A minibinder against a YicC-like C-terminal domain protein

The starting design is a 65-residue minibinder whose two helices lie against a largely helical surface of its target, an endoribonuclease YicC-like C-terminal domain-containing protein. All structures and binding outcomes here are computational predictions, not measurements.

Target sequence: MLQTRLDAIVEQVAIVREHMPTVMQWQRDKLTNRLAEITGELDPARLEQEMVILAQKMDVAEEMDRLDAHVAETQRILKKGGAQGRRLDFMMQEFNRESNTLASKSISSDVTAAAVELKVLIEQIQNVE

Starting design: SRREKIEQILSRLRNLLRRLKRLRKKAQKKIEKDPDDDDAIIDFEILTILITIATTLIMILEAML

Structure prediction before any mutation:
Amino acid sequence: MLQTRLDAIVEQVAIVREHMPTVMQWQRDKLTNRLAEITGELDPARLEQEMVILAQKMDVAEEMDRLDAHVAETQRILKKGGAQGRRLDFMMQEFNRESNTLASKSISSDVTAAAVELKVLIEQIQNVE
Amino acid sequence: SRREKIEQILSRLRNLLRRLKRLRKKAQKKIEKDPDDDDAIIDFEILTILITIATTLIMILEAML
Repeated sequence: MLQTRLDAIVEQVAIVREHMPTVMQWQRDKLTNRLAEITGELDPARLEQEMVILAQKMDVAEEMDRLDAHVAETQRILKKGGAQGRRLDFMMQEFNRESNTLASKSISSDVTAAAVELKVLIEQIQNVE
Repeated sequence: SRREKIEQILSRLRNLLRRLKRLRKKAQKKIEKDPDDDDAIIDFEILTILITIATTLIMILEAML
């Protein structure tokens, strides 16, 4: 009975992972609450830990997809040359958002510190104008 | 001057890029030891994104010089 509920949670997590493009609106708390309701007898702390890890993997994969688009746009801006300042400012804002998101999602303190430093440098670039 | 500010930021970005690459190699070694180390896998992916951003910023700043 408890093992069957655990298997159901793992299956629900796999379904969420499969539908990655629509998961952006899914709030971690809503997913955690739904699965905890199904499995009432599970250790809530361990379940929450597993759900946080999965959500981080899904969020990082989404940031990789966004990054590919932003790098391609930056390369196009640089190939055009000329007065591209507003488009570069927009890309700086997007890289700053991505760096800040990654700092909040990092597991290790060394990676978090590096992400914060990158964010600071992006902000300094924006102030060079 | 603007050029001096850009060159100072470039120097810091290049130092940060070297540090990011060292951290990613550390995470990669953890994954090679334990392919199910989810924390190391997440760190490796985050570091790949950060390295790509830092490299792109260096390219932008070099074009602005």

The binder's first helix follows the target from Asp110 to Val128. Its second helix sets Ile46, Leu50, Ile53 and Leu57 against a hydrophobic surface that includes target Phe95, Leu102, Leu118 and Ile122, while its acidic beginning lies near target Lys57. Each step mutates the template, meaning the best design so far.

The first step is Ile41→Glu, early in the second helix, where the isoleucine has no consistent contact with the target. Predicted binding is stronger, and the mutant becomes the template. The glutamate rests against target Lys30 and forms salt bridges with it and Lys57, so the gain in this setting probably comes from matching a basic patch with an acid.

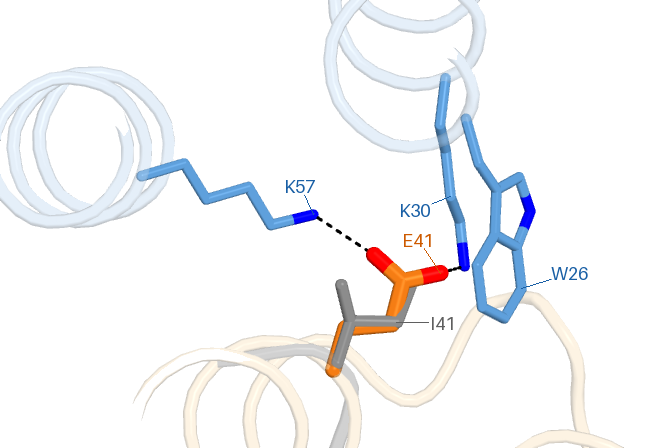
Ile41→Glu, with the old side chain in gray, the new one in orange, and target Trp26, Lys30 and Lys57 in blue. Each close-up shows one of several predicted models, with close polar atoms joined by dashes; the description keeps to bonds found in a majority of the models.

Ile49→Val shortens a side chain midway along the second helix that contacts target Glu63, Met64, Leu67 and Leu102. Predicted binding weakens, and the mutation is dropped. Valine keeps all of these neighbors except Glu63, but contacts also shift elsewhere, so that loss alone is an uncertain explanation.

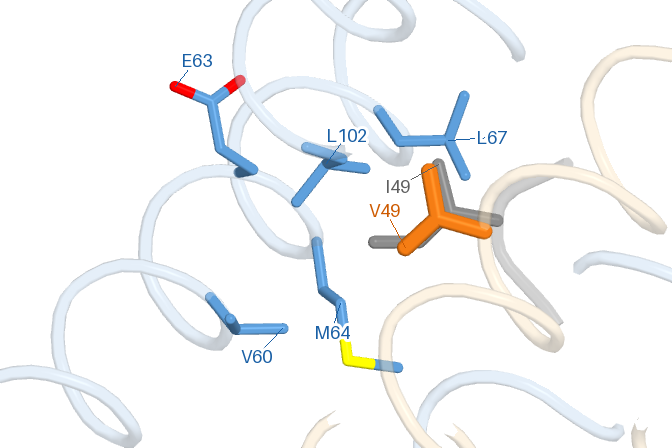
Ile49→Val among target Val60, Glu63, Met64, Leu67 and Leu102.

In the loop between the binder's helices, Asp36→Ser replaces a residue that only grazes target Lys30 and Arg34. Predicted binding is about the same, and the template stands. Serine makes no lasting target contact, which suggests that the aspartate contributes little despite the nearby positive charges.

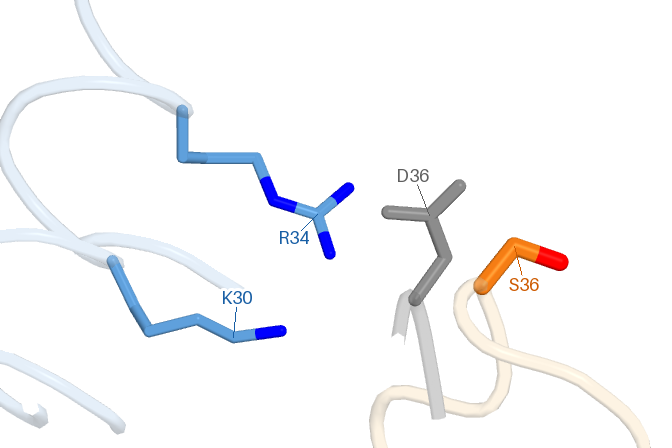
Asp36→Ser near target Lys30 and Arg34.

Asp36→Asn swaps the same loosely engaged acid for an amide of similar size. Again predicted binding holds level, and Asp36 stays. Asparagine also finds no stable partner, so neither neutral replacement points to a need for charge here.

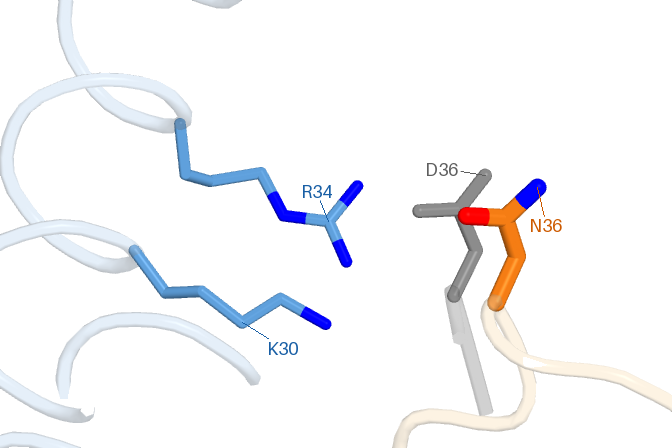
Asp36→Asn with target Lys30 and Arg34.

Leu23→Asn alters a first-helix residue that leans on target Asp110. There is no appreciable change in predicted binding, and the template keeps leucine. Asparagine only brushes Asp110; a nonpolar contact with a charged side chain is probably cheap to give up.

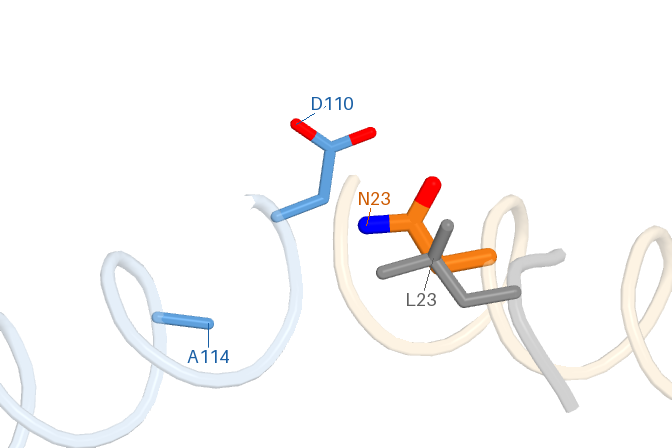
Leu23→Asn beside target Asp110 and Ala114.

Thr52→Lys changes a second-helix residue that sits against target Leu67. The result is stronger predicted binding, and Lys52 joins Glu41 in the template. The lysine lies along target Met64 and Leu67 and forms a salt bridge with Asp68. It likely suits this site because its hydrocarbon stem covers nonpolar surface while its charged tip reaches an acid beyond threonine's range.

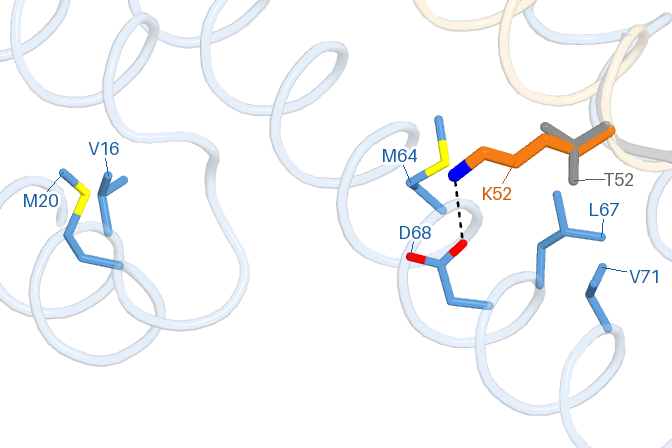
Thr52→Lys with target Met64, Leu67, Asp68 and Val71.

Asp38→Phe falls at the start of the second helix, where the aspartate forms salt bridges with target Lys30, Arg34 and Lys57 and touches target Ile53. Predicted binding is weaker, so Asp38 is retained. The ring meets target Arg34, Ile53 and Lys57 but cannot form salt bridges, and its packing apparently fails to make up for them.

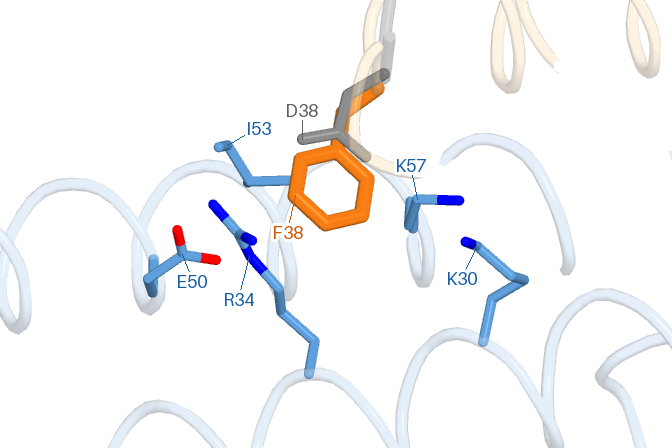
Asp38→Phe among target Lys30, Arg34, Glu50, Ile53 and Lys57.

Lys26→Ser shortens a first-helix residue in marginal contact with target Asp110. Predicted binding is essentially unchanged, and the mutation is not kept. Serine has no steady partner, and the salt bridge from binder Arg19 to target Glu117 also disappears, suggesting that neither interaction is decisive.

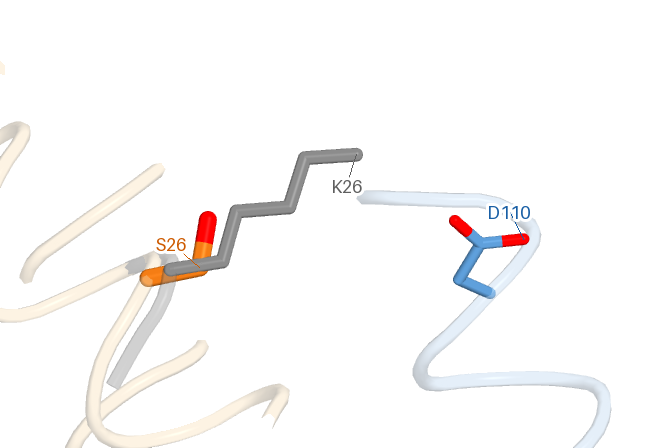
Lys26→Ser near target Asp110.

Ile49→Ala removes most of the side chain lying against target Glu63, Met64, Leu67 and Leu102. Predicted binding becomes stronger, and Ala49 is carried forward with Glu41 and Lys52. Alanine touches only target Leu102, while binder Ile60 gains contact with target Leu88. A small residue may let the helix settle differently, and alanine favors helices more than β-branched isoleucine or valine does. The contacts do not settle the cause, and valine was tried before Lys52 was present.

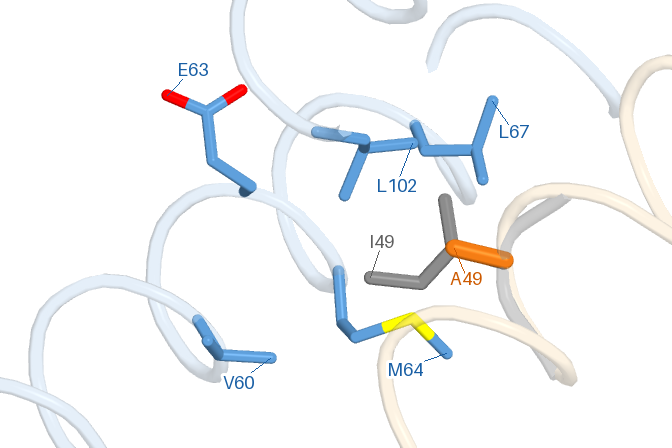
Ile49→Ala among target Val60, Glu63, Met64, Leu67 and Leu102.

Farther along the second helix, Leu57→Tyr replaces a residue nestled among target Met92, Ile122 and Ile125. This gives weaker predicted binding, and leucine remains. Tyrosine keeps those neighbors, adds target Phe95 and hydrogen-bonds to the Met92 backbone. The added contacts do not explain the decline, though a bulky ring with a polar tip may fit this hydrophobic site poorly.

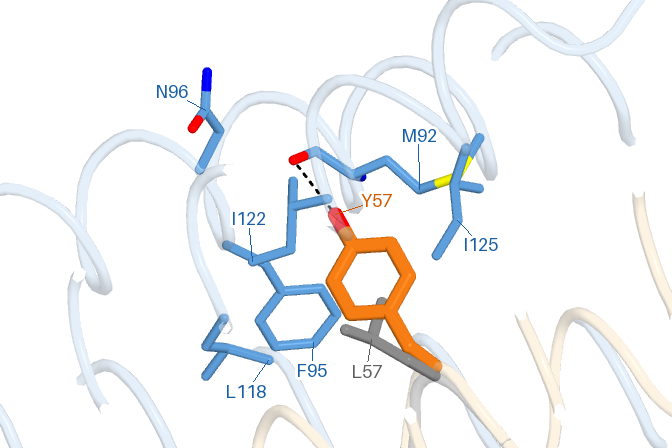
Leu57→Tyr with target Met92, Phe95, Ile122 and Ile125.

Arg12→Met changes a first-helix residue that lies on target Leu121 and hydrogen-bonds to Gln124. Predicted binding is comparable, leaving the template as it is. Methionine preserves the Leu121 contact without the hydrogen bond, which therefore seems dispensable.

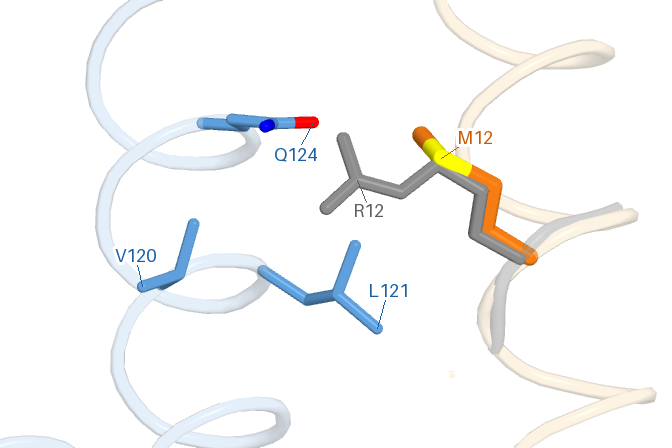
Arg12→Met beside target Val120, Leu121 and Gln124.

Near the binder's C terminus, Met64→Arg replaces a residue that skims target Val128 and Glu129. Predicted binding hardly moves, and methionine is kept. Arginine makes only glancing contact with target Asp89, Ile125 and Glu129, probably too loose for the opposite charges to help.

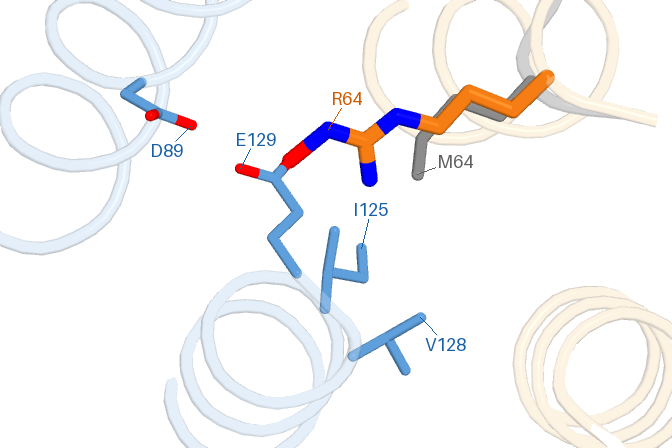
Binder Met64→Arg near target Asp89, Ile125, Val128 and Glu129.

Glu41→Ile restores the starting residue in place of the glutamate paired with target Lys30 and Lys57. Predicted binding stays about the same, and Glu41 remains in the template. Isoleucine now rests against target Lys57, a contact it lacked at the start. That packing may offset the lost salt bridges, or the glutamate may matter less once Ala49 and Lys52 are present.

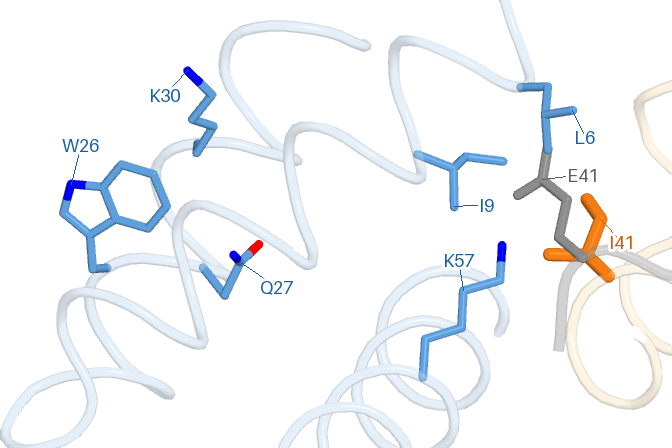
Glu41→Ile with target Trp26, Gln27, Lys30 and Lys57.

Leu20→Glu puts an acid at a first-helix position just within reach of target Ala114. With predicted binding much as before, the mutation is set aside. Glutamate only lightly contacts target Ala114 and Leu118, consistent with a position at the rim of the interface.

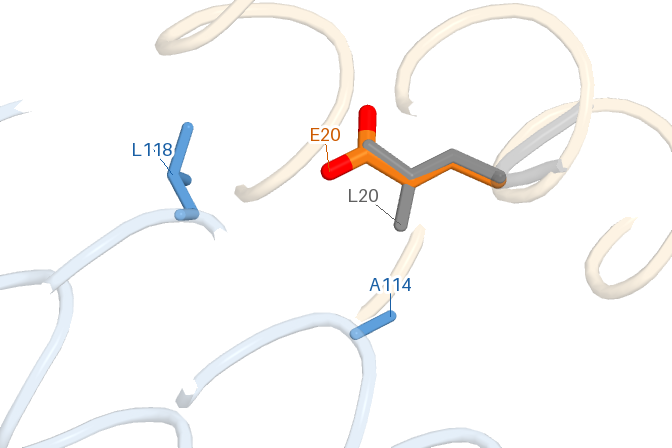
Leu20→Glu near target Ala114 and Leu118.

Arg12→Lys keeps the positive charge of the residue that contacts target Leu121 and Gln124. Predicted binding is neither stronger nor weaker, and arginine stays. Like methionine, lysine holds on to Leu121 and gives up the hydrogen bond at no apparent cost.

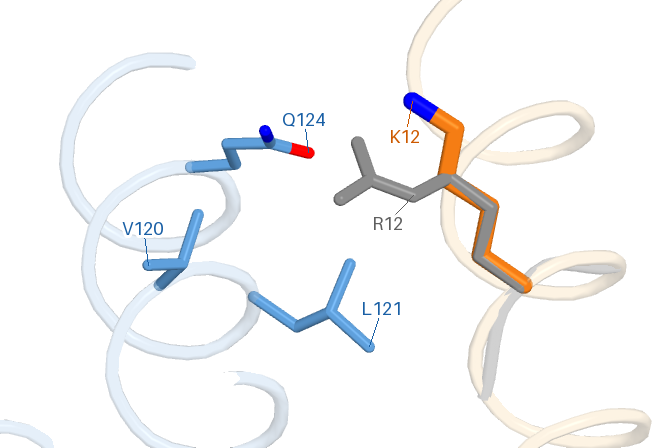
Arg12→Lys beside target Val120, Leu121 and Gln124.

Ile6→Ala trims a residue early in the first helix that touches target Val128. The effect on predicted binding is negligible, and the template is unchanged. Alanine no longer engages the target, implying that this outlying contact adds little.

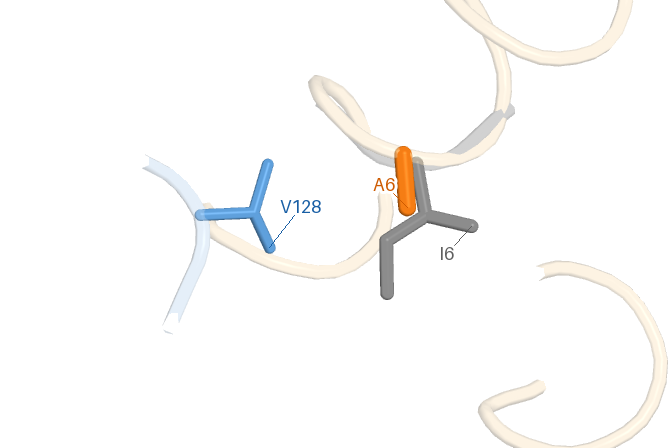
Ile6→Ala near target Val128.

Arg12→Asn places a short, neutral side chain where arginine spans target Leu121 and Gln124. Predicted binding remains similar, so the mutation is not adopted. Asparagine still reaches Leu121, and the variants together suggest that neither charge nor length is critical here.

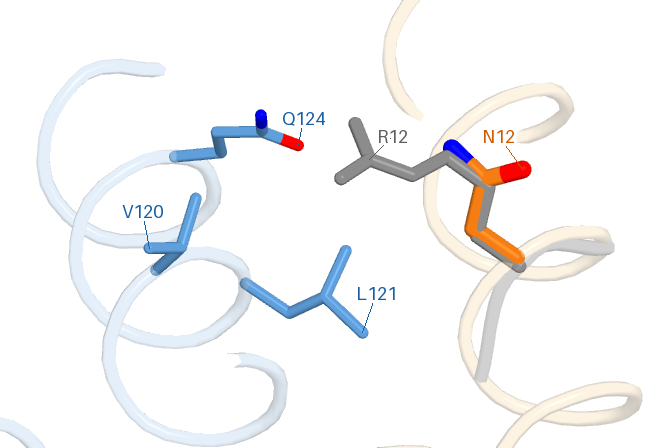
Arg12→Asn beside target Val120, Leu121 and Gln124.

The best design overall is Ile41→Glu/Ile49→Ala/Thr52→Lys. Its predicted binding is far stronger than that of the starting design, and its interface is modelled with confidence.

Final design: SRREKIEQILSRLRNLLRRLKRLRKKAQKKIEKDPDDDDAEIDFEILTALIKIATTLIMILEAML

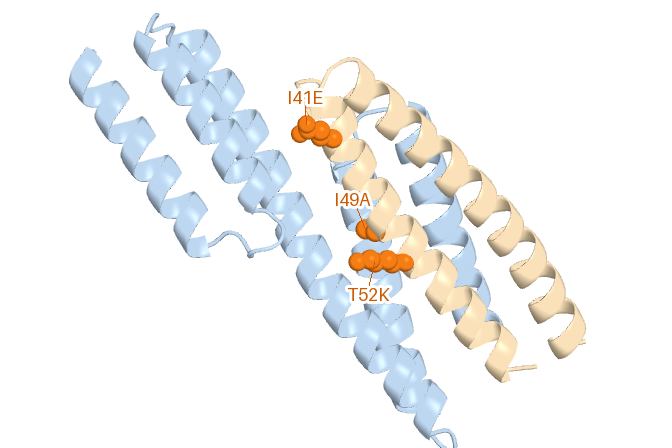
The final complex, with the target in pale blue, the binder in pale orange, and the side chains that differ from the start as orange spheres.

The predictions favor a binder whose second helix carries the interface with a hydrophobic face bordered by complementary charges. Binder Ile46, Leu50, Ile53 and Leu57 cover the surface around target Phe95, Leu102, Leu118 and Ile122. Of these, only position 57 was varied, and it favors leucine over tyrosine. Binder position 49 does best with a small alanine, although the partial trim to valine is unfavorable. Position 52 favors a long, basic side chain that crosses target Met64 and Leu67 to reach Asp68.

Opposite target Lys30, Arg34 and Lys57, the predictions favor acids, most clearly binder Asp38, with the benefit of Glu41 apparently depending on the rest of the design. The substitutions tried at binder positions 6, 12, 20, 23, 26, 36 and 64 make little difference. The changes to avoid are trading the salt bridges of Asp38 for aromatic packing and adding polar bulk at position 57, where extra contacts come with weaker predicted binding.